A nanobody against a Pseudoxanthomonas cytochrome c

The site on this target, a mono/diheme cytochrome c family protein from Pseudoxanthomonas, posed a mixed chemical problem. Its helices offered aromatic rings and methionines, while its loops combined greasy side chains with polar backbone. A binder had to cover the nonpolar surface without leaving buried hydrogen-bonding groups unpartnered. All structures and binding outcomes described here were computed rather than measured.

Target sequence: MGASGQAADAVPFTAQQSAQGARVYAQHCAACHGQQLEGFSGPVLAGPAFYGREMGVPLHATFQYMAREMPVGRPGSLRREDYAALMALILEKNGYPAGDVALDYDTALHADAPLYFHRP

Starting nanobody: QVQLVESGGGLVQPGGSLRLSCAASGIDIRDYFVGWYRQAPGKQRELVARSNPLGRAIYADSVKGRFTISRDNDKSTVYLQMNSLKPEDTAVYYCNIKLERFLGIGDYESWGQGTQVTVSS

The predicted pose of the binder on its target:
């Protein structure tokens, strides 16, 4: 049997990585972006109000800005692995499937895969 | 096209109550930030209350404990319950619906035409 069609939206990250992201998020991000990434004083990061597929926003655009500018007040202050873990959380909460390969910081900096909310 | 129409304003005595409504058409408000702003003569428009899609709200200090923002997604309507009104609450009140995404990509904002609230001394 032939291989499945292209998995254009596949981005590697693990469930363990997303769980680490949740801990980092609760500590550094949730006050502004909401407990469920829904937005509050800061913009939405996941869910139906996040990016749509048609917008074509690449993952690296979000990651580069987050790694450089966040958290507000202490930009760039987290460890590289924590930024990768935060990205994994954002992916999971937007409906991307976890797998067995961790998201690497340098991979995330250059990832062209679109970042958007996957409707159920 | 999106339209926001406020109603429920009027003249009220100090200590009284009013409930403002904002009927939204052409948009599904479920996923949006909703808010109320006000502008008194000679002053800048200021935030009164804002609610995220999950119902968490921010209030201006001057209205905390007296005003409550809410919404009914099935009726596409945003509300502001105003209790214990003071002359200082006199202003035109504007409904606002907003969507802010990371990086500002695809942001959206819409305003109503406003409704006058006058609290007589």
């Amino acid at each position: 049997m032939g291989a499945s069609g292209q998995a254009a939206d596949a981005v590697p990250f693990t469930a363990q990585q997303s769980a680490q992201g949740a801990r980092v998020y609760a500590q550094h991000c949730a006050a502004c972006h909401g407990q469920q990434l829904e937005g509050f004083s800061g913009p939405v990061l996941a869910g139906p109000a996040f990016y749509g597929r048609e917008m074509g926003v690449p993952l690296h655009a979000t990651f580069q800005y987050m790694a450089r500018e966040m958290p507000v007040g202490r930009p760039g202050s987290l460890r590289r692995e924590d930024y990768a873990a935060l990205m994994a959380l954002i992916l999971e909460k937007n409906g991307y499937p976890a797998g067995d390969v961790a998201l690497d910081y340098d991979t995330a900096l250059h990832a062209d895969a679109p970042l958007y909310f996957h409707r159920p | 096209q999106v339209q926001l129409v406020e109603s429920g304003g009027g003249l009220v005595q100090p200590g009284g109550s009013l409930r403002l409504s904002c009927a939204a058409s052409g948009i599904d408000i479920r996923d949006y930030f909703v808010g109320w702003y006000r502008q008194a003569p000679g002053k800048q428009r200021e935030l009164v209350a804002r609610s995220n899609p999950l119902g968490r709200a921010i209030y201006a200090d001057s209205v905390k404990g007296r005003f409550t923002i809410s919404r009914d997604n099935d009726k596409s309507t945003v509300y502001l319950q105003m209790n214990s009104l003071k002359p200082e609450d006199t202003a035109v009140y504007y409904c606002n619906i907003k969507l802010e995404r990371f990086l500002g990509i695809g942001d959206y904002e819409s305003w109503g035409q406003g409704t006058q609230v006058t609290v007589s001394s």

Numbering runs sequentially along each chain, not by an antibody scheme. Initially, the binder's CDR1 and CDR2 loops gathered around target Phe40, while CDR3 reached toward target Tyr51 and Tyr65. Every substitution was made in the binder.

The first trial, Ile58 to Leu in CDR2 with Leu103 to Pro in CDR3, ranked higher than the start. Position 58 stayed against target Phe40. Proline kept target Tyr65 and traded Ala61 for Tyr51 and Thr62, although binder Arg50 lost its hydrogen bond to the target backbone. Proline may have stiffened the loop, but neither substitution was tested alone. Both entered the current lead.

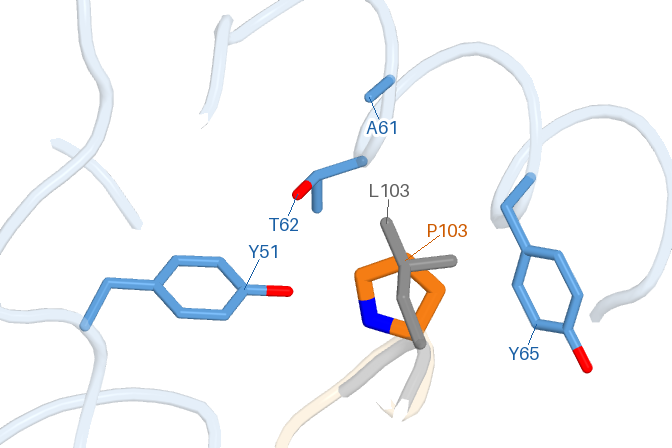
Leu103 to Pro near target Tyr51, Ala61, Thr62 and Tyr65, with the old side chain gray, the new one orange and target residues blue. Each close-up shows one of several predicted models, with close polar atoms joined by dashes; the text goes by what most predictions agree on, which may be fewer bonds.

Phe33 to Val in CDR1 with Phe102 to His in CDR3 ranked far lower, yielding no reliable binding arrangement. Binder Phe33 had covered target Gly39 and Phe40, and Phe102 had nestled among target Leu45, Tyr65, Met66 and Met70. Valine is shorter and histidine more polar, so either could have weakened a hydrophobic contact.

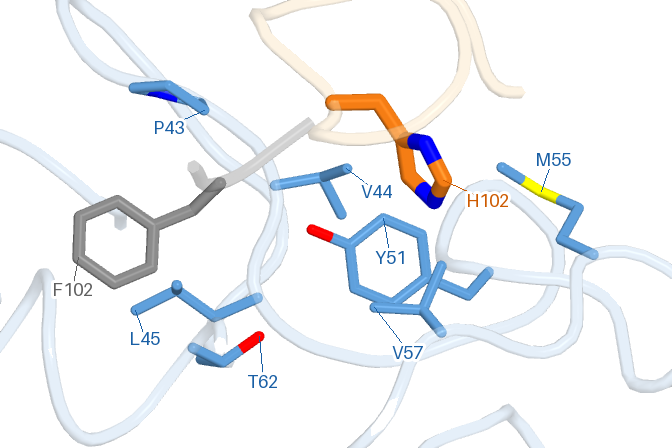
Phe102 to His, overlaid on the earlier pose, near target Pro43, Val44, Leu45 and Tyr51.

Changing Pro103 to Gly and Ile105 to Pro was predicted to be severely damaging. The original CDR3 residues had both touched target Tyr51, with Ile105 also reaching Val57, and the variant could not be placed with confidence. Glycine removes nonpolar surface, while proline restricts the backbone and lacks an amide hydrogen.

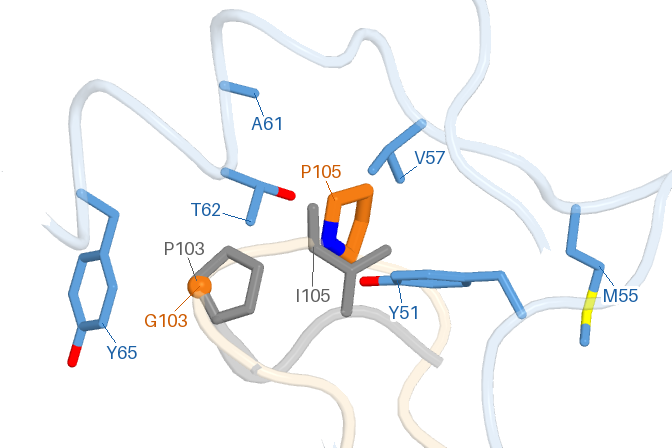
Pro103 to Gly and Ile105 to Pro near target Tyr51, Val57, Thr62 and Tyr65.

The next trial paired Arg56 to Tyr with Leu99 to Ile and ranked much worse. Binder Arg56, in CDR2, had lain against target Phe40, and Leu99, in CDR3, had initially met target Ala49. No dependable complex emerged, and the old contacts did not explain why.

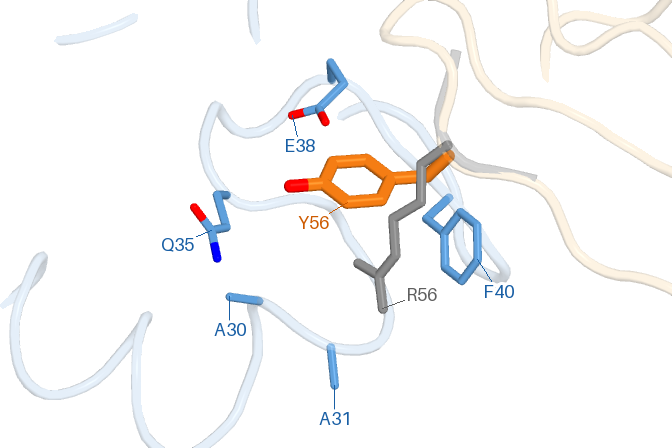
Arg56 to Tyr, overlaid on the earlier pose, near target Gln35, Glu38 and Phe40.

Ala57 to Thr in CDR2, together with Ile105 to Pro, was predicted to be strongly deleterious. The binder shifted, so position 57 grazed target Glu54 and Met55 instead of Phe40. Proline made no lasting contact where isoleucine had met target Tyr51 and Val57, and binder Arg101 lost its hydrogen bonds to the target backbone. This second setback with Pro105 cast suspicion on it without isolating it.

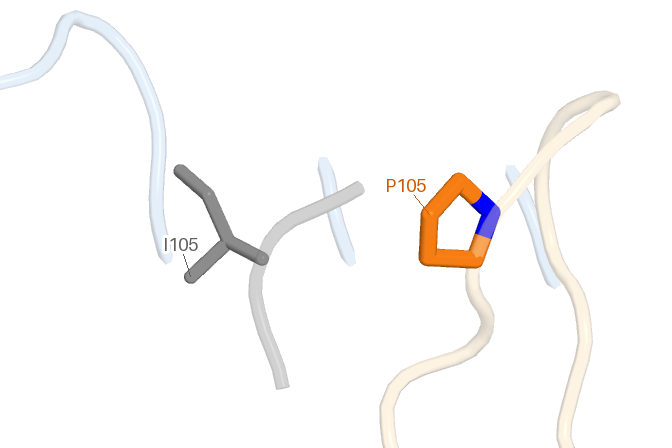
Ile105 to Pro, with the old binder overlaid on the new pose and no target residue near enough to draw.

With Leu54 to Arg and Arg101 to Tyr, the design ranked far below the current lead. In CDR2, Leu54 had rested on target Gln36 and Glu38. In CDR3, Arg101 had hydrogen-bonded to the backbone of target Ala49 and Phe50, which tyrosine might struggle to reproduce. Arginine near Glu38 could in principle form a salt bridge, but no trustworthy pose appeared.

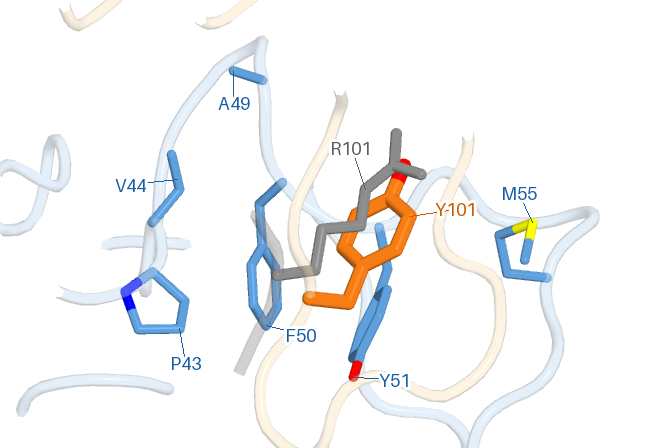
Arg101 to Tyr near target Ala49, Phe50, Tyr51 and Met55.

Asp31 to Asn in CDR1 plus Asn52 to Ser in CDR2 was predicted to be very harmful, leaving the binder's placement uncertain. Asp31 had touched target Pro48, while Asn52 had met target Phe40 and hydrogen-bonded to the Gly39 backbone. Serine may have been too short for that bond, though the lost charge at position 31 could also have mattered.

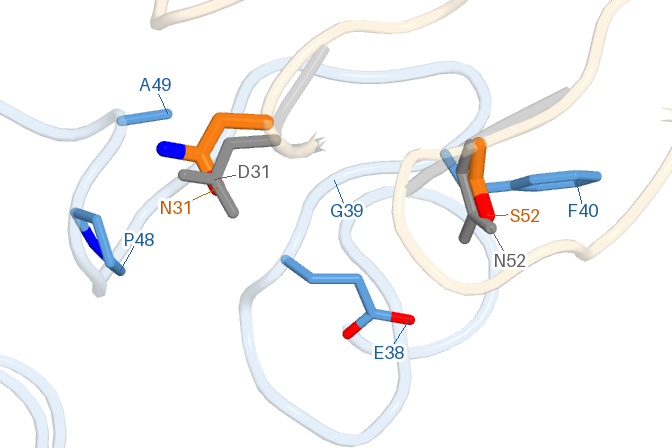
Asp31 to Asn and Asn52 to Ser, overlaid on the earlier pose, near target Gly39, Phe40 and Pro48.

Combining Arg56 to Lys with Pro103 to Val ranked far worse and gave no credible docking arrangement. Lysine kept the charge but lacked the flat guanidinium group that can lie against a ring such as target Phe40. Valine, branched close to the backbone, may have fitted poorly where proline had met target Tyr51, Thr62 and Tyr65.

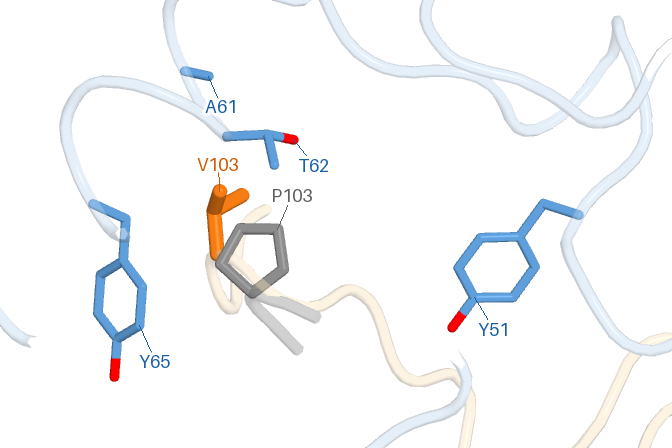
Pro103 to Val near target Tyr51, Ala61, Thr62 and Tyr65.

Arg50 to Tyr and Leu58 to Ile, both in CDR2, together ranked much lower, with no convincing pose. Arg50 had only skimmed target Phe40 and Ser41, while Leu58 had leaned on Phe40. Because the starting design had accommodated Ile58, the bulky tyrosine seemed the likelier cause.

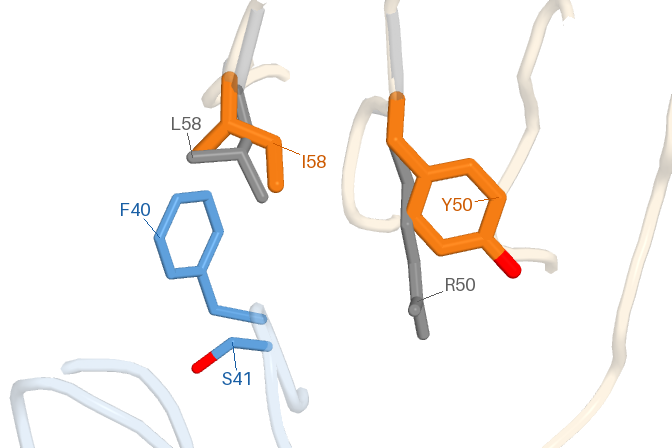
Leu58 to Ile and Arg50 to Tyr, overlaid on the earlier pose, near target Phe40 and Ser41.

The pairing of Arg101 to Ser with Pro103 to Thr was predicted to be highly deleterious. Both original residues had contacted target Tyr51, and Arg101 had also reached Phe50 and Met55. Small hydroxyl-bearing side chains probably covered this nonpolar patch poorly, although the complex was too uncertain to show it.

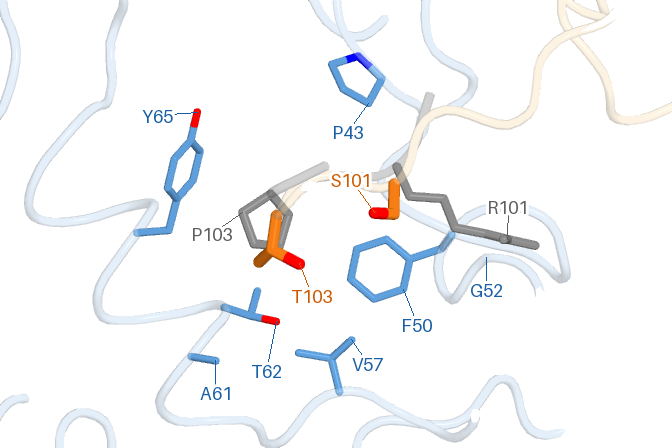
Arg101 to Ser and Pro103 to Thr near target Phe50, Thr62 and Tyr65.

Phe33 to Pro with Leu54 to Ile ranked far lower, and the binder found no well-defined position. These substitutions removed the ring over target Gly39 and Phe40 and reshaped the side chain beside target Gln36 and Glu38. Proline might also have distorted the binder's backbone.

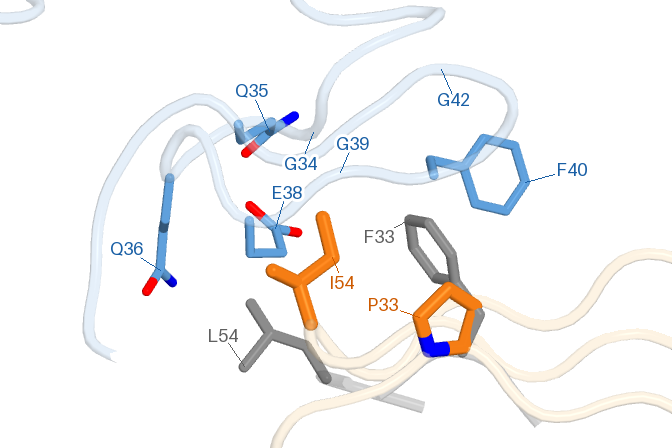
Phe33 to Pro and Leu54 to Ile, overlaid on the earlier pose, near target Gln36, Glu38, Gly39 and Phe40.

Pro53 to Leu with Gly55 to Ser, both in CDR2, was predicted to be beneficial. Proline had brushed target Glu38, and leucine brushed Ala49 as well, while position 55 made no consistent contact in either form. Binder Phe33 gained target Val44 and Arg50 regained its bond to the Phe40 backbone, but binder Arg101 and Phe102 lost hydrogen bonds. These mixed changes offered no simple explanation. Both substitutions joined the current lead.

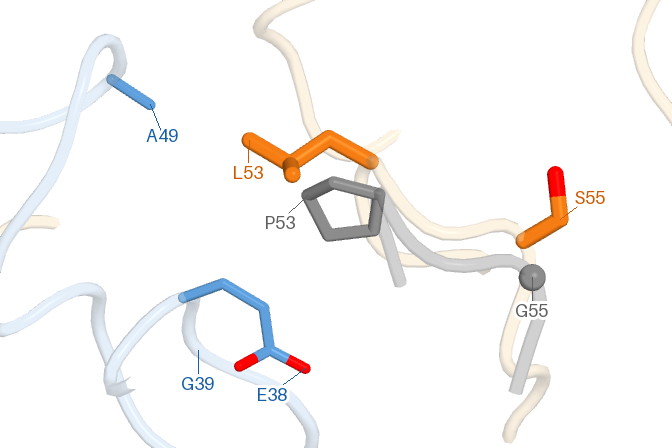
Pro53 to Leu and Gly55 to Ser near target Glu38, Gly39 and Ala49.

Arg50 to Pro with Gly104 to Thr was predicted to be severely harmful, and no reliable complex formed. Proline could not supply arginine's hydrogen bond to the target Phe40 backbone. Threonine may have crowded the CDR3 position where glycine had just reached target Tyr51.

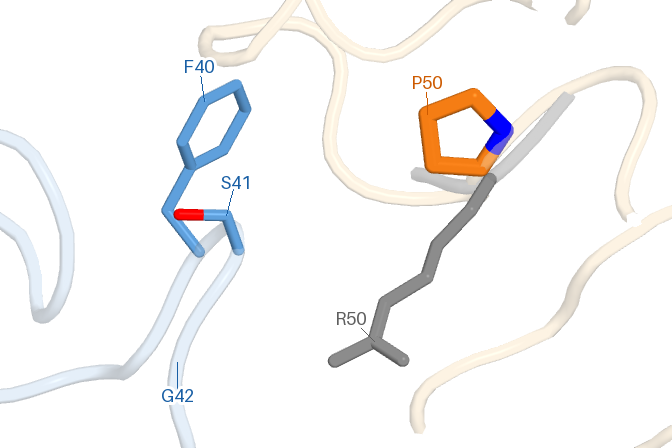
Arg50 to Pro, overlaid on the earlier pose, near target Phe40, Ser41 and Gly42.

Glu100 to Trp with Pro103 to Leu, both in CDR3, ranked better. Tryptophan kept glutamate's backbone hydrogen bond with target Val44 and extended its contact from Pro43 to Ser41 and Gly42, plausibly because a broad ring covers such a loop well. The restored leucine kept target Thr62 and Tyr65, exchanging Tyr51 and Val57 for Ala61. The backbones of binder Phe102 and Gly104 gained hydrogen bonds to target Tyr51, while Arg50 and Arg101 lost bonds to the target. The pair was carried forward, with credit undivided.

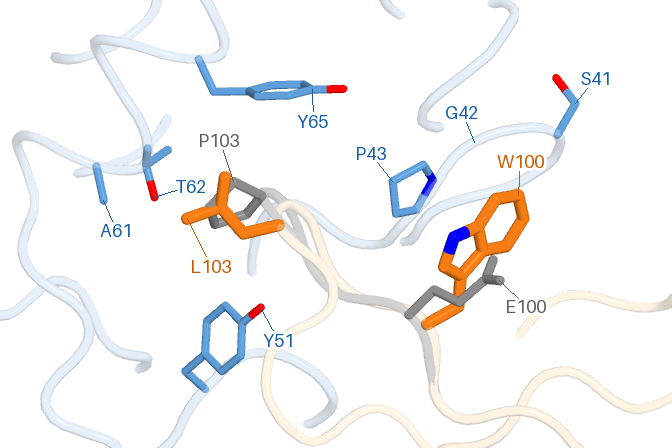
Pro103 to Leu and Glu100 to Trp near target Ser41, Gly42, Pro43, Thr62 and Tyr65.

Arg50 to Gln with Arg101 to Asn ranked far worse than the current lead. Position 50 still only grazed target Phe40, and asparagine kept target Phe50 and Tyr51 but lost Ala49. Binder Phe102 also lost a backbone hydrogen bond with target Val44, and Leu103 lost target Thr62, suggesting a loosened CDR3.

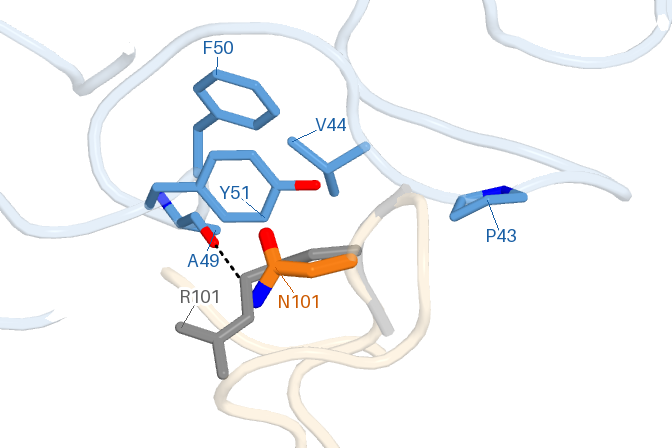
Arg101 to Asn near target Ala49, Phe50 and Tyr51.

The best design combined Pro53 to Leu, Gly55 to Ser, Ile58 to Leu and Glu100 to Trp. It ranked far higher than the start, with a confidently predicted interface.

Final nanobody: QVQLVESGGGLVQPGGSLRLSCAASGIDIRDYFVGWYRQAPGKQRELVARSNLLSRALYADSVKGRFTISRDNDKSTVYLQMNSLKPEDTAVYYCNIKLWRFLGIGDYESWGQGTQVTVSS

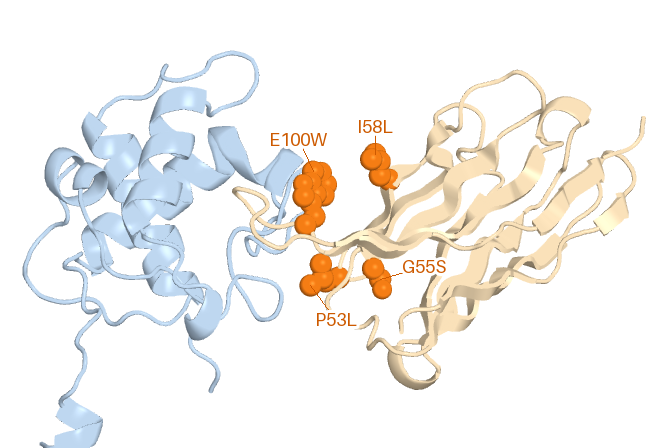
The final complex, with the target pale blue, the binder pale orange and side chains that differ from the start as orange spheres.

Overall, the predictions favored a binder that covered two patches. Around target Gly39 and Phe40, they favored aromatic Phe33, hydrogen-bonding Asn52, long Arg56 and aliphatic Leu58. Toward the target's helices, they favored Phe102 among Leu45, Tyr65, Met66 and Met70, with leucine or proline at binder position 103 and hydrophobic Ile105 against target Tyr51 and Val57. Between the patches, binder Trp100 covered target Ser41 to Pro43 and Arg101 lay along target Ala49 to Tyr51, while the CDR3 backbone hydrogen-bonded to target Val44 and Tyr51.

The predictions disfavored designs that replaced binder Arg50, Arg56 or Arg101, gave up phenylalanine at 33 or 102, put glycine, valine or threonine at 103, or put proline at 105. Since substitutions always came in pairs, each of these cautions remained an inference.